Interviewer: The target is a DUF2787 domain-containing protein: MTIQINTEGLSVPVSKSFVGLLTSSLMKNNAIIDGVDEPNQSDVTANVNSITFNFRSPDYSAENGGYYPVEINIERQGDTWQLCYITDFAYVGSGYFTELAKNTDFDFTHDEFQSVLGIDRLSEAAEFYLIWEANFLEYAVNFEVFELSITHHD

The starting minibinder is: MKSKKKKRRKEKLKFLTFIYALQLFLLKMMDFSYKNGKITKEDVKEIIKEFLKNEPILKKDFIETGDFDEVVEQLLAIFEDILKPFEKKIKK

Predicted starting complex, target first:
Amino acid sequence: MTIQINTEGLSVPVSKSFVGLLTSSLMKNNAIIDGVDEPNQSDVTANVNSITFNFRSPDYSAENGGYYPVEINIERQGDTWQLCYITDFAYVGSGYFTELAKNTDFDFTHDEFQSVLGIDRLSEAAEFYLIWEANFLEYAVNFEVFELSITHHD
Amino acid sequence: MKSKKKKRRKEKLKFLTFIYALQLFLLKMMDFSYKNGKITKEDVKEIIKEFLKNEPILKKDFIETGDFDEVVEQLLAIFEDILKPFEKKIKK
Repeated sequence: MTIQINTEGLSVPVSKSFVGLLTSSLMKNNAIIDGVDEPNQSDVTANVNSITFNFRSPDYSAENGGYYPVEINIERQGDTWQLCYITDFAYVGSGYFTELAKNTDFDFTHDEFQSVLGIDRLSEAAEFYLIWEANFLEYAVNFEVFELSITHHD
Repeated sequence: MKSKKKKRRKEKLKFLTFIYALQLFLLKMMDFSYKNGKITKEDVKEIIKEFLKNEPILKKDFIETGDFDEVVEQLLAIFEDILKPFEKKIKK
């Protein structure tokens, strides 16, 4: 069972490598395929309308620093899936009081880029996205720093 | 008329883009040094300094707006979270 993620017309240049990481991770996880045991159903993804990917480094903490966790959400759009957001998170605050908050957010649903600098139109972040994605792929694929968790929603 | 706020946001986004580009460059240099030997925190610091000195766009912005040494220290502070895992996982 193969899903197709549509990247046509996106405001930032999402690469084939990024999409390939998501689709191959789903195949490896078998989470979408696991519903094959349902009798009389030919499509495991028939009841799944949203998929969330959570990339998290086990060693990341406010004390230790490290690789910011990344969350990606895709949603079903007819026969294909669309990218809804790509977000990373960082601990903020000082001293005794820290919390995990959005750091960088590429919101395709609302066409917005959010960062510590505020909110801009997503297309204004195209150059930054390219470098952000390259860094993420180095961490996720080459350095293998993340543990992946995949969640399915109706 | 362009707002002063929007112009400063674009300049800050260019700076953020530069920081991530520098990080990617450092990751490539660390991979190279891993294959050929050790890389230290001091090596990373010198690479940052050389990169800042030789990038004409960033050199102009930093020279006009602040102290070069202060900018280097700020960049190092930003990279602390990124560099901590490498200090733990550097095999040589």

Every structure and binding outcome here comes from prediction, not measurement.

What happens with the binder mutations Y20D, L27T and D31R?

Designer: They are expected to reduce affinity. Y20 lay against target F128, I131 and W132, L27 against target Y139, and D31 had no steady partner. The mutant cannot be placed reliably, so the cause is unclear.

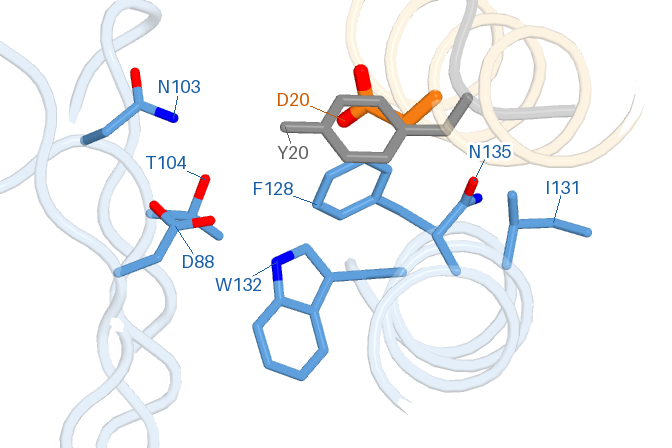
Y20D overlaid on the earlier pose near target F128, I131 and W132, with the old side chain gray, the new orange and target residues blue. In every panel, a dashed line is a polar contact in that particular model; some don't hold up in repeat predictions, and the text doesn't count them.

Interviewer: What about T17I, D31R and P56H?

Designer: These should greatly enhance affinity, and the mutant becomes the parent sequence. In helix 1, I17 keeps threonine's contacts with target E127 and F128 but is more hydrophobic. R31 reverses a charge, forming a salt bridge with target E138 and resting against N142 and F143. H56, in helix 2, grazes target Y68. The pose also shifts, and binder K41 pairs with target E144. Charge complementarity plausibly helps, though no mutation is isolated.

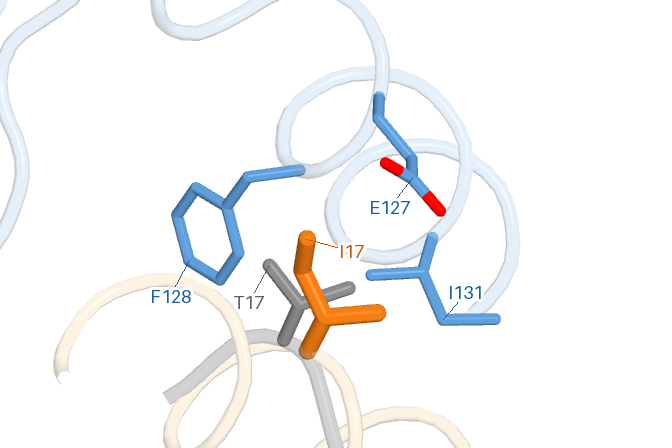
T17I beside target E127, F128 and I131.

Interviewer: And K6R, K10Y and K28T?

Designer: Predicted affinity is essentially unchanged, so the parent sequence stays. K6 and K10 only brushed target E124, as K28 did target E138, and their replacements find no lasting partners.

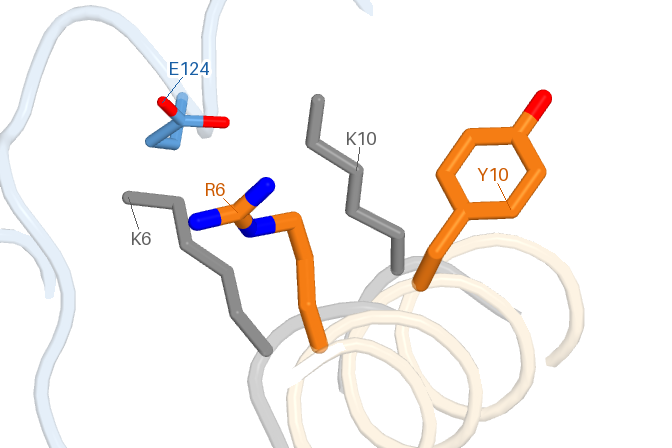
K6R and K10Y near target E124.

Interviewer: How does Y20D fare with E55K?

Designer: The pair is expected to enhance affinity and is carried forward. D20 gives up tyrosine's packing against target F128, I131 and W132 but keeps the backbone hydrogen bond to N135. K55 loses a faint contact with target Y68. Binder Q23 and H56 gain hydrogen bonds to target N135 and Y68, respectively. These may compensate, but other packing is lost too, so the contacts explain the gain only partly.

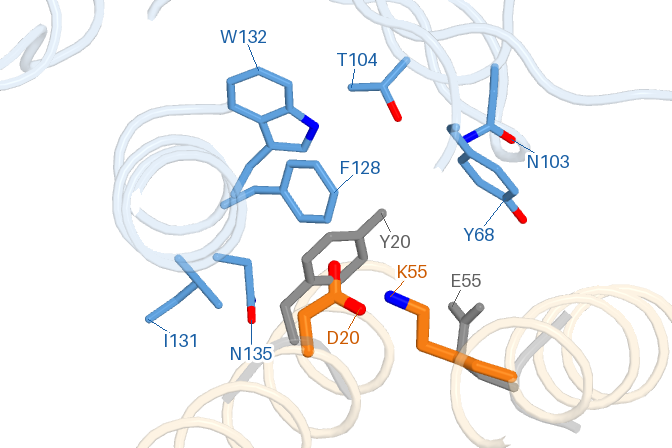
Y20D and E55K with target Y68, F128, I131, W132 and N135.

Interviewer: What do K28P, R31N and L52P do?

Designer: They are predicted to reduce affinity sharply, leaving no dependable pose. K28 and R31 both formed salt bridges with target E138, and L52 leaned on target Y67. Both charges are removed, and the prolines may disrupt helices 1 and 2.

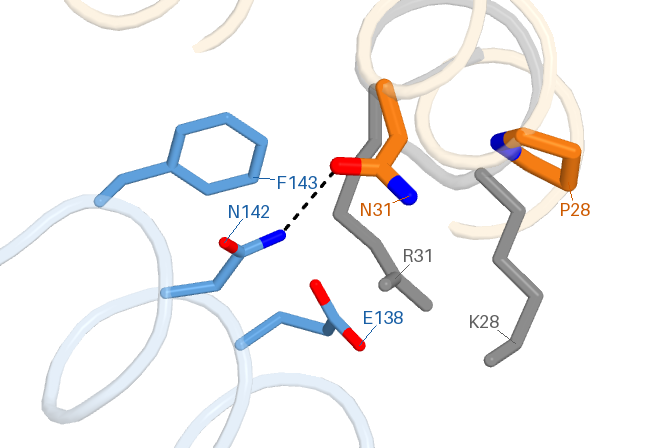
R31N and K28P near target E138, N142 and F143.

Interviewer: How about I17L with K53M?

Designer: Expect greatly reduced affinity. I17 sat against target E127 and F128, while K53 skimmed target E63 and N64. Side-chain branching or the lost charge could matter, but without a credible pose I cannot tell.

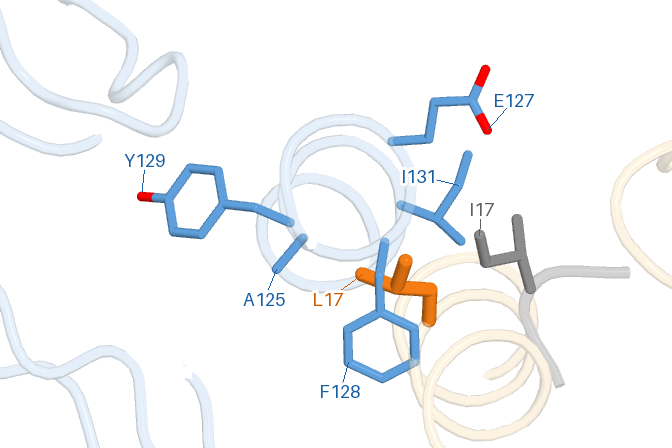
I17L overlaid on the earlier pose near target E127, F128 and I131.

Interviewer: And K12R, I48M and L52F?

Designer: This mutant should reduce affinity. R12 still meets target L117, M48 still meets target Y67, and F52 extends beyond that tyrosine to target G66 and Y139. However, binder L13 loses target L117, and binder K45 loses target Y67 and V145. The new side chains may unsettle neighboring contacts.

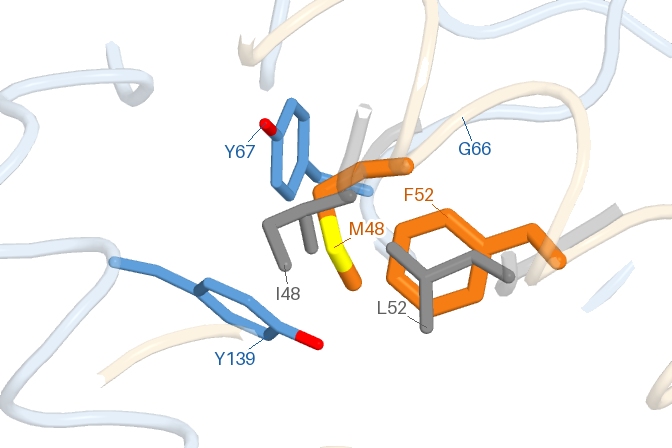
L52F and I48M beside target G66, Y67 and Y139.

Interviewer: What follows from R9K, L13M and I63G?

Designer: A large reduction in expected affinity, with no reliable placement. R9 hydrogen-bonded to the target backbone at L117 and I119 and paired with D120. L13 nestled against target F113, L117 and F128, and I63 covered target V116 and L117. Lysine offers fewer hydrogen bonds than arginine, and glycine removes a side chain, so either might contribute.

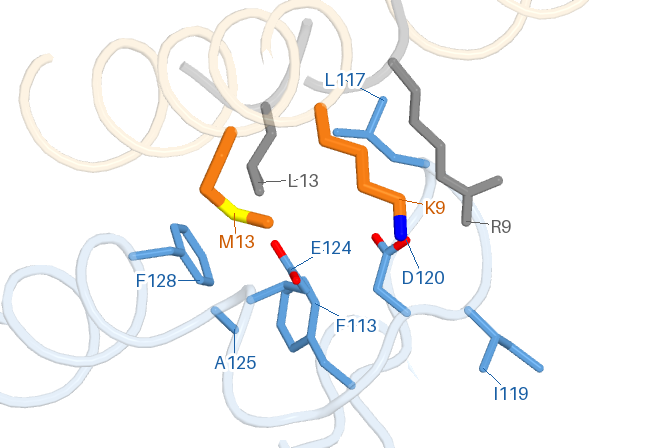
L13M and R9K among target F113, L117, D120 and F128.

Interviewer: What about Q23A and K59Q?

Designer: Affinity should stay about level, and neither is kept. Alanine drops glutamine's hydrogen bonds to target N135 and Y139, suggesting they are dispensable. Neither residue at binder position 59 has a steady partner.

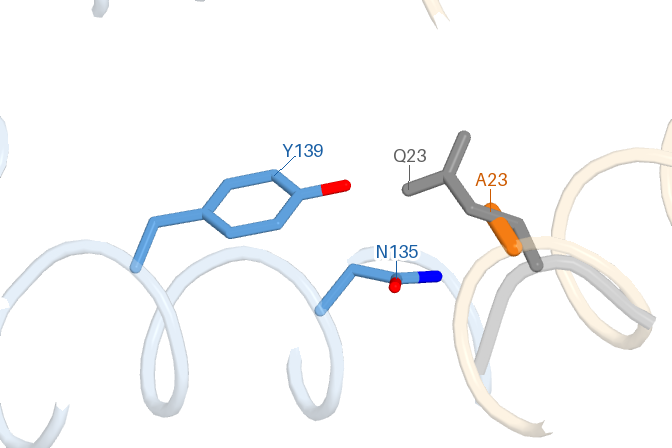
Q23A near target N135 and Y139.

Interviewer: And R9W, R31H and L52Y?

Designer: Together they are expected to reduce affinity substantially. W9 lies against target F113, L117 and D120 but loses arginine's hydrogen bonds and salt bridge. H31 keeps target N142 and F143 but loses the bridge to E138. Y52 spreads across target G66, Y67, Y68 and Y139. Extra aromatic packing apparently cannot offset the losses.

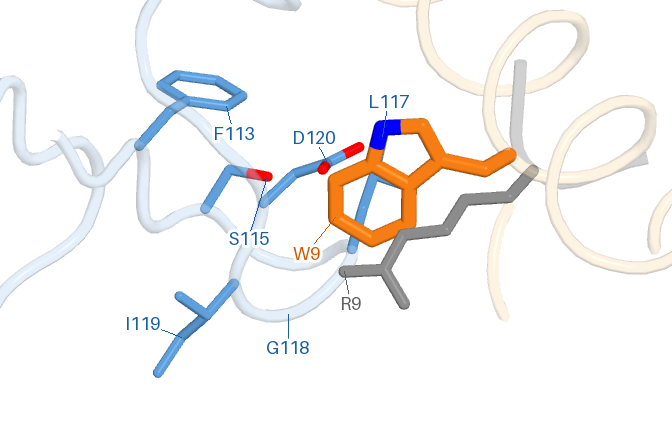
R9W beside target F113, L117, I119 and D120.

Interviewer: How does L16W with D20L turn out?

Designer: Modelled affinity is greatly reduced. W16 adds target F128 to its L117 contact, and L20 reaches target F128, I131 and W132. Meanwhile binder L13 loses target L117, and binder K28 loses its bridge to target E138. The combined bulk may seat the helix less well.

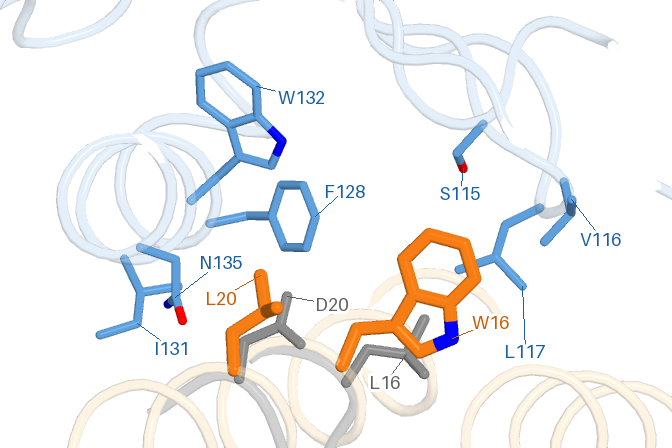
D20L and L16W with target L117, F128, I131 and W132.

Interviewer: What about R31G and K53H?

Designer: They are expected to reduce affinity. G31 loses the salt bridge to target E138 and the packing against N142, and only grazes F143. H53 gives up marginal contacts with target E63 and N64. Losing arginine for helix-weakening glycine seems the likelier cause, though it is not isolated.

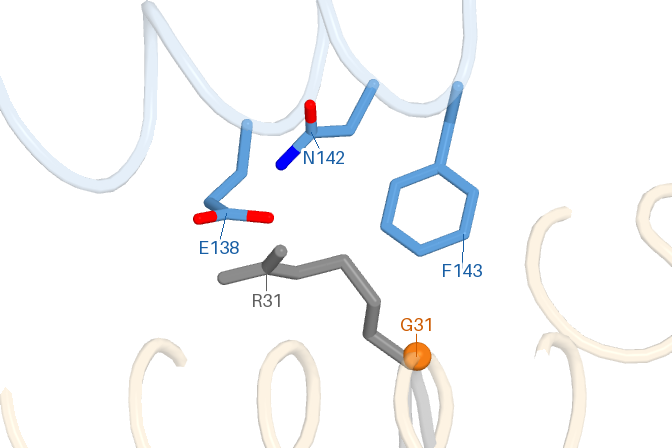
R31G near target E138, N142 and F143.

Interviewer: And L13K, L52F and H56D?

Designer: The prediction is strongly reduced affinity. K13 gains salt bridges to target D120 and E124 but leaves F113 and F128, an aromatic patch that probably prefers leucine. F52 again adds target G66 and Y139 while binder K45 loses its contacts. D56 retains the hydrogen bond to target Y68.

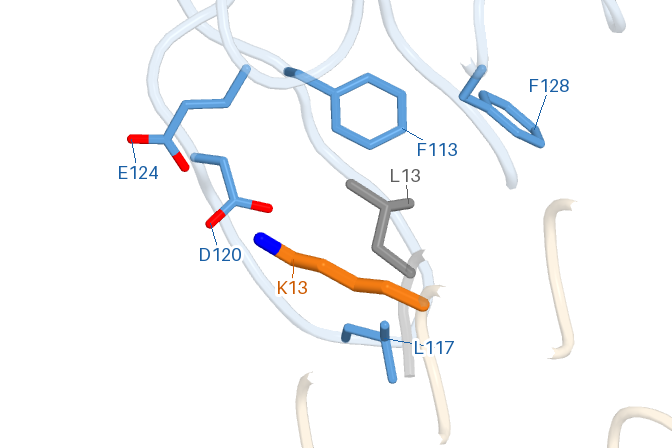
L13K among target F113, L117, D120, E124 and F128.

Interviewer: What do L13E and D20E give?

Designer: They should reduce affinity markedly. E13 loses target F113 and F128 and brings a negative charge close to target D120. E20 gains packing against target F128 and I131 and another hydrogen bond to N135, seemingly too little to compensate.

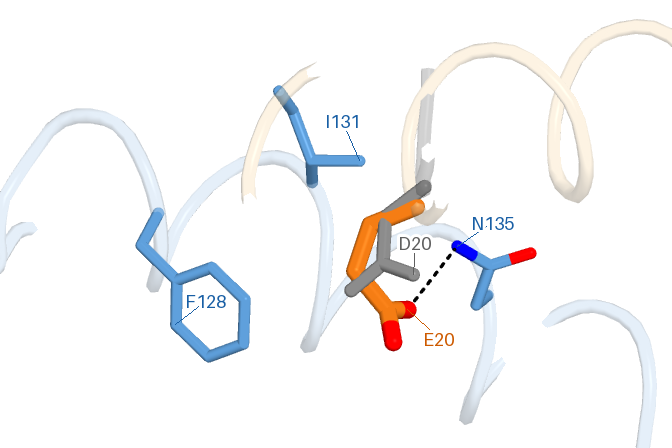
D20E beside target F128, I131 and N135.

Interviewer: How about Q23A, L27T and S33D?

Designer: This combination is expected to enhance affinity and becomes the parent sequence. A23 again sheds its hydrogen bonds. T27 keeps target E138 and F143 but releases N135 and Y139, while position 33 remains without a steady partner. Binder L16 gains target F128, binder I48 gains target Y139, and binder L24 makes a backbone hydrogen bond to target N135. Smaller side chains may let the helices settle better, although Q23A brought no predicted gain alongside K59Q.

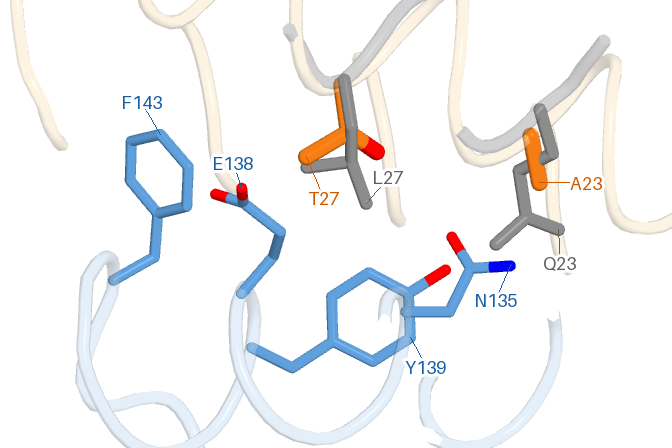
L27T and Q23A with target N135, E138, Y139 and F143.

Interviewer: And A21S, K45R and E87N?

Designer: Affinity is expected to be much reduced, and the pose is uncertain. K45 made a backbone hydrogen bond with target Y67 and lay against V145. A21 only brushed target I131, and E87, in helix 3, had no regular contact. Arginine may fit poorly at 45, but that is conjecture.

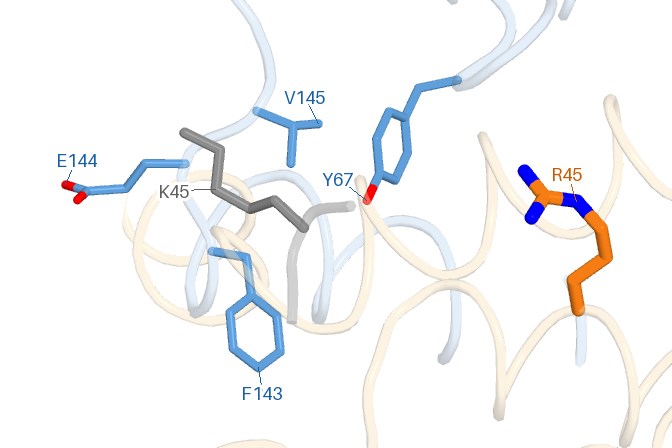
K45R overlaid on the earlier pose near target Y67, E144 and V145.

Interviewer: What happens with A21P, K28R and Y34L?

Designer: They should severely reduce affinity, with no trustworthy pose emerging. A21 and Y34 lightly touched target I131 and F143, respectively, and K28 paired with target E138. Arginine preserves that charge, so I suspect proline distorts helix 1.

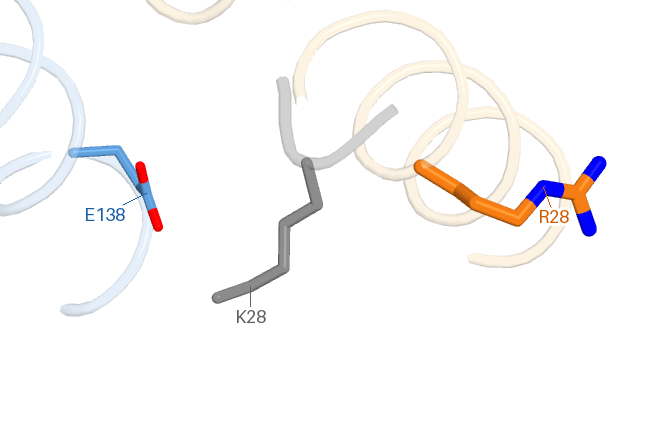
K28R overlaid on the earlier pose near target E138.

Interviewer: And R9V, D20I and K59L?

Designer: Little change in affinity is predicted, so the parent sequence stands. V9 loses arginine's polar network and just grazes target L117. I20 gains packing against target F128, I131 and W132, while L59 loses faint contacts with target Y68 and N103. Gains and losses may cancel.

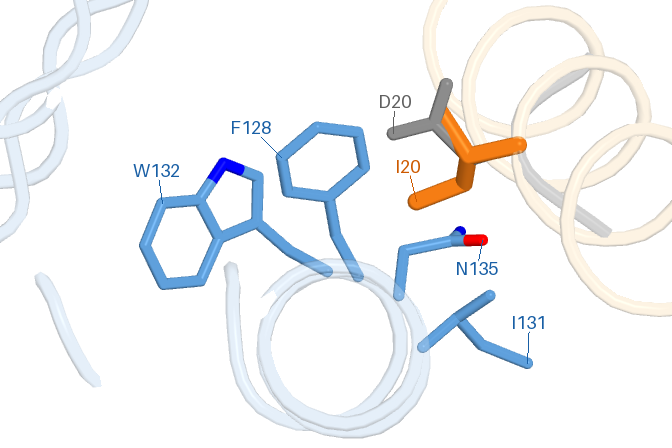
D20I beside target F128, I131, W132 and N135.

Interviewer: Which design comes out best overall?

Designer: The one carrying T17I, Y20D, Q23A, L27T, D31R, S33D, E55K and P56H, which together are expected to greatly enhance affinity over the start: MKSKKKKRRKEKLKFLIFIDALALFLTKMMRFDYKNGKITKEDVKEIIKEFLKNKHILKKDFIETGDFDEVVEQLLAIFEDILKPFEKKIKK

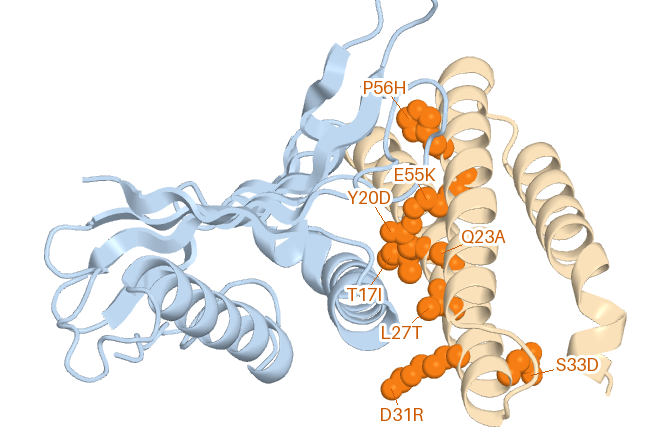
The final complex, with the target pale blue, the binder pale orange and mutated side chains as orange spheres.

Interviewer: What does this target want from a binder?

Designer: The predictions favor hydrophobic residues along helix 1, with L13, L16 and I17 covering the target's F113, L117 and F128 patch, and L24 against target A134 and N135. Positive side chains meet the target's acids: binder R9 with D120, binder K28 and R31 with E138, binder K41 with E144, and binder K49 with D59. Of these, R31 has the most support, while R9 can be exchanged in some combinations. On helix 2, K45, I48 and L52 gather around target Y67, and H56 hydrogen-bonds to target Y68.

Small residues suit binder positions 23 and 27 in the final design. Position 20 accommodates aspartate or isoleucine, depending on context. Since the mutations came in groups, the cautions are inferences: avoid charge at 13, aromatics at 52, added bulk at 16 and 20 together, and prolines within the contacting helices.